The target was a Suppressor of fused-like domain-containing protein from an unclassified Paenibacillus, possibly a single domain of it.

Target sequence: MSEYRVIMNRSGHETRVEVYYFPPIGEQGITSYATVGLSCTPRSDGRLIGTEWVLALTPELGGESVDRVFSYVCDLVAHHIAVSTDSEIPRVMEESALAPSGWTTRALLLDELRGESEALEELRVGSETVQVLWAVPITAEEASLLLEEGLEAFDEYMDDSDEAIIDPRRS

Starting minibinder: RRRRRRLLPASATPEEREAFAVNIMPIIIAIVVAAVLRRKGFSLEEIREALEEVRRDPRRVMEELRRR

Modelled complex:
């Protein structure tokens, strides 16, 4: 099946988090990383995180190896588990020094599952106890826009751009 | 009114956009199924079996999961 790595919860709970890599299939031109088990991992306040992440990325991964990006996604998930105190969406995670050196998108946006087609609209709800989020690498400028002006301003910015949100080298 | 967000490059064709959705949808469904079953305490083997059902018919499995 897909290649994956395991993250142990620092709180010592028996729940473990797995991160999977899904290679591109055929000519689709998209690859992804996804979590399983994050949703049942407790936050610092004892409540469950309740969400799983999906990252959709261009298949060249901004010039970085599958393994390097794997390590970065695992670091982001571990950080989120360690510091999360609520389930507020959208959430901006500030720039990480651990981001791959070839990427311009060193920060992260956690956003509701929405996208290109009606098929994704049907999936946005998720289940009653598990919500899937887009985990989107974003630039420092995009993170500032999100924090200062909000998600609607970011969406307009991206709509006006020729850049793709799945491209981790965008500027 | 909901805003759609462009995920693919501006040069992507309608066919490429639909292919993206079709390919990512089973992955998203598999993640939800696996996460829900783990939360409910199902064994790894039971989860793997359910993921094979997702591979065969992702929409039906998702609809069944929502009813539970």
């Amino acid at each position: 099946m897909s290649e994956y790595r395991v993250i142990m919860n620092r709180s010592g709970h028996e729940t473990r988090v797995e991160v999977y890599y899904f290679p591109p299939i055929g000519e689709q031109g998209i690859t992804s990383y996804a979590t399983v088990g994050l949703s049942c991992t407790p936050r610092s306040d004892g409540r469950l995180i309740g969400t799983e992440w999906v990252l959709a990325l261009t298949p060249e991964l901004g010039g970085e190896s599958v393994d390097r990006v794997f390590s970065y996604v695992c670091d982001l998930v571990a950080h989120h588990i360690a510091v999360s105190t609520d389930s507020e969406i959208p959430r901006v995670m500030e720039e990480s020094a651990l981001a791959p050196s070839g990427w311009t998108t060193r920060a992260l946006l956690l956003d509701e599952l929405r996208g290109e087609s009606e098929a994704l609209e049907e999936l946005r709800v998720g289940s009653e106890t598990v919500q899937v989020l887009w985990a989107v690498p974003i630039t420092a400028e995009e993170a500032s826009l999100l924090l200062e002006e909000g998600l609607e301003a970011f969406d307009e910015y991206m709509d006006d751009s020729d850049e793709a949100i799945i491209d981790p080298r965008r500027s | 009114r909901r805003r759609r967000r462009r995920l693919l490059p501006a040069s992507a064709t309608p066919e490429e956009r639909e292919a993206f959705a079709v390919n990512i949808m089973p992955i998203i469904i598999a993640i939800v199924v696996a996460a829900v079953l783990r939360r409910k305490g199902f064994s790894l083997e039971e989860i793997r079996e359910a993921l094979e059902e997702v591979r065969r018919d992702p929409r039906r499995v998702m609809e069944e999961l929502r009813r539970r």

All structures and binding effects here are computed estimates, which only experiments could confirm.

The first trial made L8W+R66N in the starting design, the initial incumbent. Binder L8, in the N-terminal loop, had a backbone hydrogen bond to target E116, and R66, in helix 3, bonded to the backbone of target E122 and G126. The pair was predicted to be binding-neutral and was not kept. The pose shifted, W8 lay against target I30 and I166, and N66 retained the G126 bond. New nonpolar contact may have offset lost hydrogen bonds.

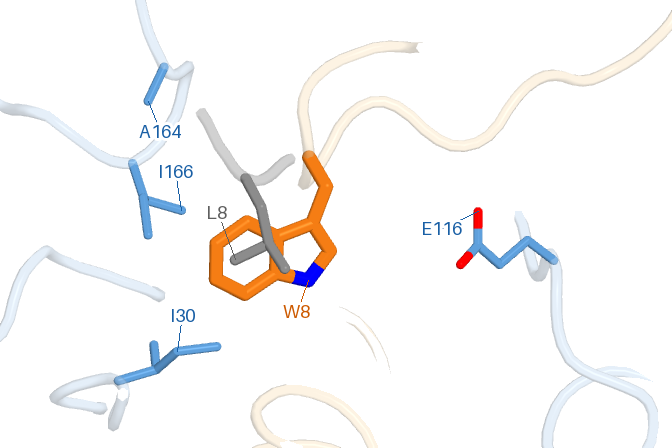
L8W is shown near target I30, E116, A164 and I166, with the old side chain gray, the new one orange and target residues blue. Throughout, dashed lines are the polar contacts of just the one model drawn; a bond that most other predictions lack is treated as absent in the text.

R17H+A34V altered helix 1, where binder R17 formed a salt bridge with target E116 and A34 touched target V36. Grafting these edits onto the incumbent loosened its predicted grip. V34 kept the same partner, but H17 only grazed E116. Histidine is shorter and mostly uncharged, so the missing ion pair was a plausible cause.

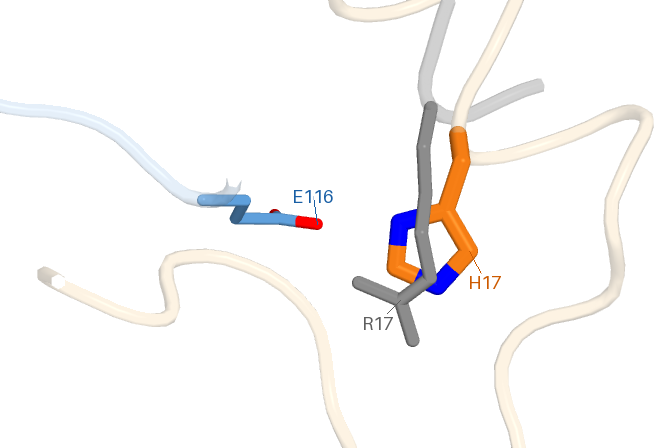
R17H is shown with target E116.

In R3K+R39F, binder R3 had a backbone bond to target R114 and a salt bridge with D159, while R39, in helix 1, bonded to the backbone of target T129. With these swaps, the design became a weaker predicted binder. K3 preserved both interactions, whereas F39 traded its hydrogen bond for contact with target C40, L48 and E128. That trade probably hurt, although the binder's loop also lost bonds to target E116.

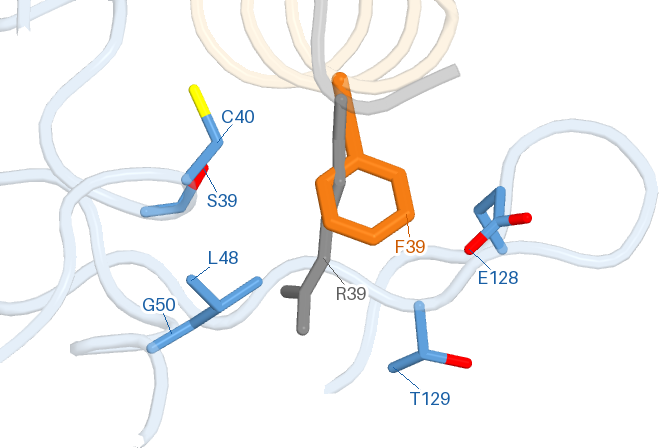
R39F is shown with target S39, C40, L48, G50, E128 and T129.

I24M+I29L changed two helix 1 residues, I24 resting on target L120 and W134, and I29 on target L123. The edits appeared to have no effect on modelled binding and were set aside. M24 contacted target A56 and W134, and L29 stayed on L123. This nonpolar surface seemed to accept hydrophobic side chains of similar size.

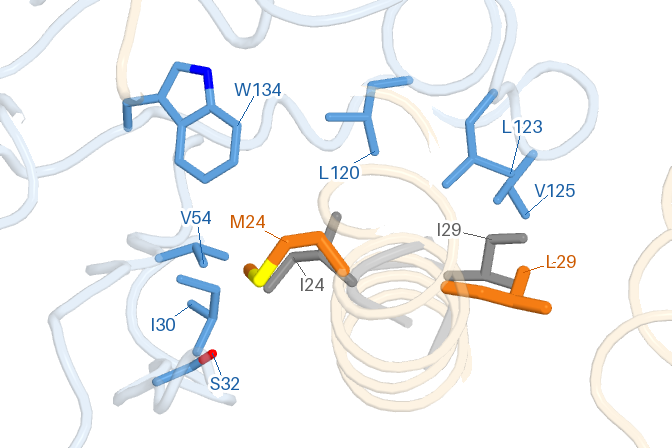
I24M and I29L are shown with target I30, S32, V54, L120, L123, V125 and W134.

Next came I31V+R38K, also in helix 1. Binder I31 touched target A34, V36 and E52, and R38 bonded to the backbone of target R16 and V36. With these edits, the predicted interaction was reinforced, and the design became the incumbent. V31 retained only target E52, while K38 still bonded to R16 and added a salt bridge with target E18. The ion pair was a likely contributor, although neither edit was tested alone.

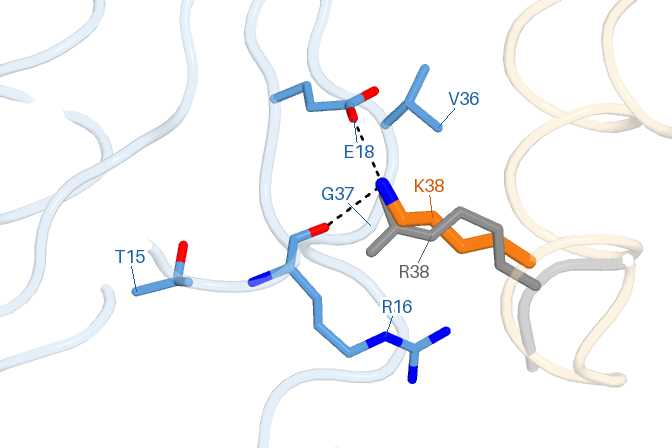
R38K is shown with target T15, R16, E18, V36 and G37.

E16D+R17Q addressed early helix 1, where binder E16 brushed target Q28 and R17 paired with target E116. The combination was a predicted loss for binding. Neither new residue held a steady contact. As with histidine, glutamine at position 17 gave up the salt bridge, but aspartate, which generally suits helices less than glutamate does, may also have contributed.

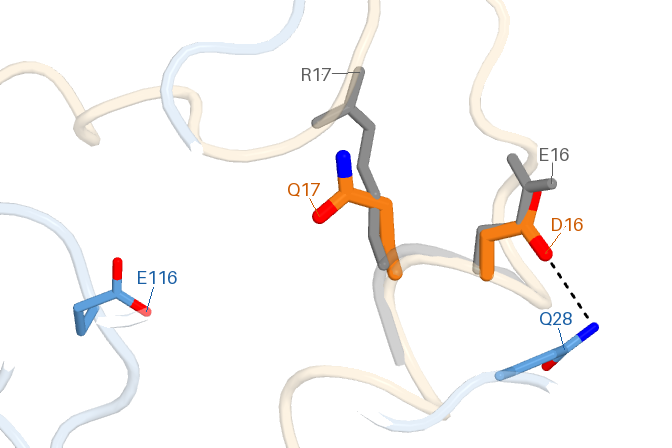
R17Q and E16D are shown with target Q28 and E116.

L8A+E16D replaced binder L8, backbone-bonded to target E116, and again E16, beside target Q28. Adding the pair to the incumbent loosened its computed hold. Neither replacement engaged the target, the pose shifted, and binder L7 lost its backbone bonds to target E116, I165 and I166. Since tryptophan had been tolerated at position 8, the loop may have needed bulk there, though E16D could equally have been responsible.

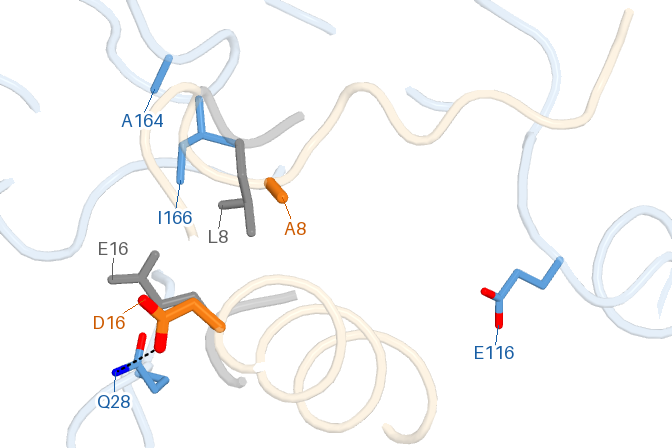
L8A and E16D are shown with target Q28, E116, A164 and I166.

In M25Q+L51I, binder M25 of helix 1 lay against target A119 and L123, while L51 of helix 2 had no lasting contact. Swapping in both gave a stronger predicted binder, which became the incumbent. Q25 sat against target L120, and I51 reached target Y20 and F22. Binder N23 also bonded to the backbone of target I25. Covering the aromatic patch with a hydrophobic side chain plausibly helped, but the edits were not separated.

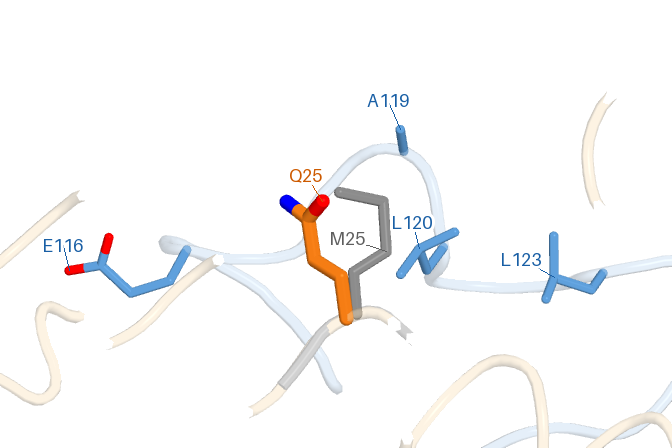
M25Q is shown with target E116, A119, L120 and L123.

I28N+I51A replaced binder I28, which contacted target L113 and L120 from helix 1, and I51, on target Y20 and F22. This appeared to impair modelled binding severely. N28 kept only L120, and A51 only Y20. A polar amide among leucines and a mere methyl group beside aromatic rings probably both sacrificed hydrophobic burial.

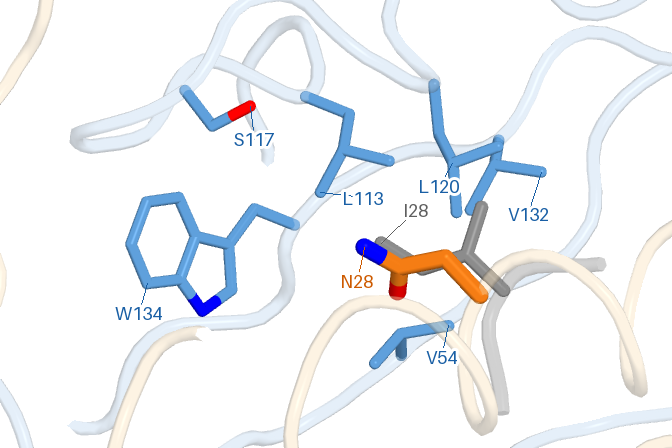
I28N is shown with target V54, L113, S117, L120, V132 and W134.

I24W+E52L involved binder I24, against target I30 and W134, and binder E52 of helix 2, which touched target M1 and hydrogen-bonded to S2. Due to these edits, the predicted interaction was undermined. W24 additionally reached target V54, L55, A56 and L113, but L52 hardly met M1 or S2. Wider contact did not suffice: either the lost hydrogen bonds outweighed it, or tryptophan crowded a site that had accepted methionine.

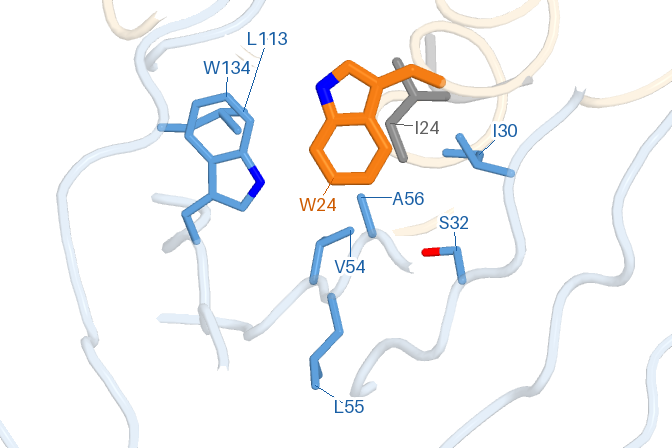
I24W is shown with target I30, S32, V54, L55, A56, L113 and W134.

R3P+P9K edited the N-terminal loop, where binder R3 had a backbone bond to target R114 and P9 touched target D162 and A164. The pair was a predicted gain for binding and was carried forward. P3 kept the backbone bond, and K9 extended its contacts to target E163. Binder R5 also settled against target W134 and F154. Proline may have stiffened the loop, and lysine may have suited the acidic stretch, although no salt bridge appeared there.

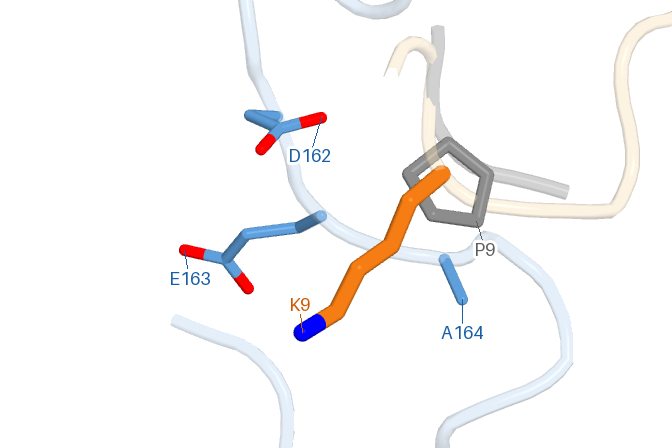
P9K is shown with target D162, E163 and A164.

In A19G+L65F, binder A19 of helix 1 touched target Q28, and L65 of helix 3 rested on target L123 and V125. Grafting in the edits weakened the incumbent's expected grip. G19 nearly lost Q28, and F65 retained only V125. Glycine tends to destabilize helices, and the rigid ring may have fitted less well than leucine.

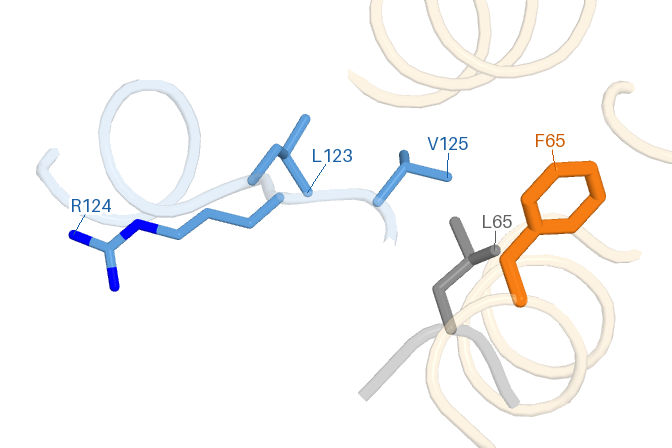
L65F is shown with target L123, R124 and V125.

L7Y+A35Y changed binder L7, which lay on target W134 and I165 and paired backbones with I165 and I166, and A35, which touched target E52 and V130. The substitutions yielded a weaker binder in the prediction. Y7 kept its contacts and added hydrogen bonds to target R114, E116 and W134, while Y35 left E52 for target C40 and T129. Binder R5 lost target W134 and F154, suggesting that the larger rings disturbed neighboring packing.

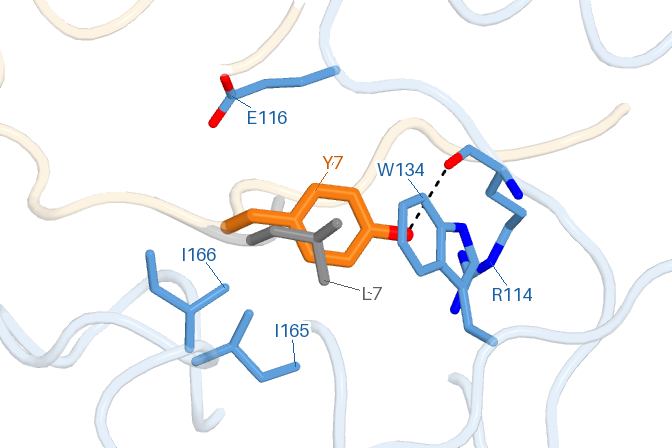
L7Y is shown with target R114, E116, W134, I165 and I166.

In K38P+R55E, binder K38 had a salt bridge with target E18 and bonds to the backbone of R16 and V36. Binder R55, in helix 2, bonded to target S2 and lay against F22. The edits appeared to impair computed binding sharply. P38 lost steady contact, and E55 made only glancing contact with target M1, S2 and F22. Both polar anchors were gone, and proline probably also distorted helix 1.

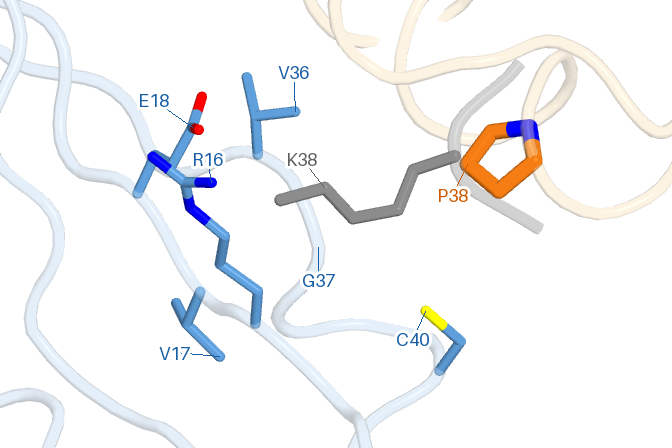
K38P is shown with target R16, V17, E18, V36, G37 and C40.

K9R+E16L replaced binder K9, alongside target D162, E163 and A164, and E16, marginally touching target Q28. Owing to the pair, the modelled interaction was weakened. L16 found target I30, but R9 had no stable partner, and binder P3 and R4 lost their bonds to target R114 and G115. Positive charge alone thus seemed insufficient at position 9, although L16 might have displaced the loop.

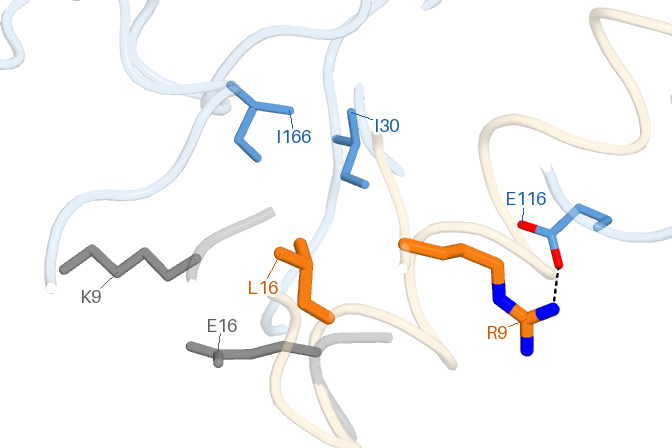
K9R and E16L are shown with target I30, E116 and I166, the old binder laid onto the new pose.

V36T+L44P altered binder V36 of helix 1, against target V125 and E128, and L44 of helix 2, against target Y4. This was a predicted loss for binding. T36 kept only V125, and P44 no longer engaged the target. Reduced nonpolar contact and a proline within a helix were both plausible causes.

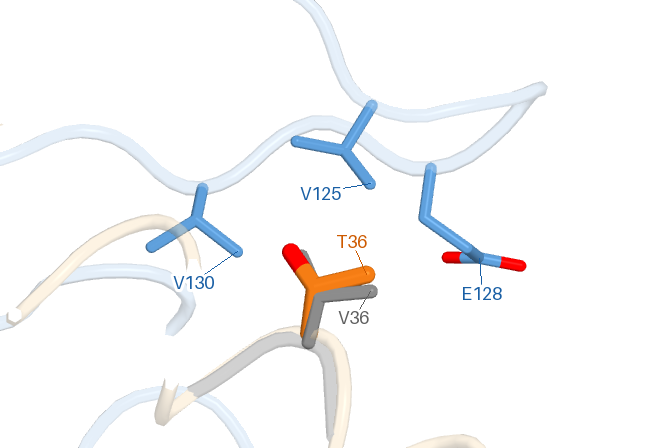
V36T is shown with target V125, E128 and V130.

The best design overall carried I31V+R38K, M25Q+L51I and R3P+P9K. It was predicted to bind far better than the start, with a confidently modelled interface.

Final sequence: RRPRRRLLKASATPEEREAFAVNIQPIIIAVVVAAVLKRKGFSLEEIREAIEEVRRDPRRVMEELRRR

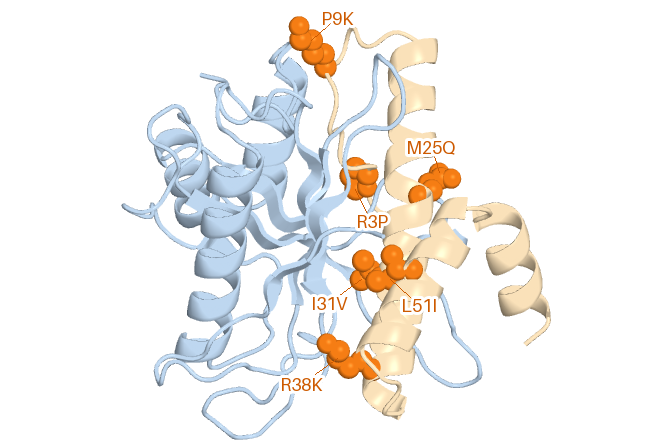
The final complex is shown with the target pale blue, the binder pale orange and side chains that differ from the start as orange spheres.

The predictions favored a hydrophobic helix 1 face, with binder F20, I24, I28 and I29 covering target I30, W134, L113, L120 and L123. Medium-sized aliphatic residues suited positions 24, 28 and 29. The other helices extended this surface, with binder L44 on target Y4, I51 on Y20 and F22, and L65 on L123 and V125.

Polar anchors were favored around that core: binder K38 at target E18, R39 at target E128 and T129, and binder E52 and R55 at target S2. The basic N-terminal loop complemented the acidic target surface, with binder R2 pairing with E112, R5 with D111 and D155, and R6 with D159. Binder L7 paired backbones with target I165 and I166, while lysine at position 9 and proline at position 3 suited the loop.

Because every trial combined edits, individual preferences remained inferences. The predictions argued against proline or glycine within helices, small or polar replacements at hydrophobic contacts, and removal of the polar anchors. They also discouraged large aromatics at binder positions 7, 24, 35, 39 and 65, even where these touched more of the target.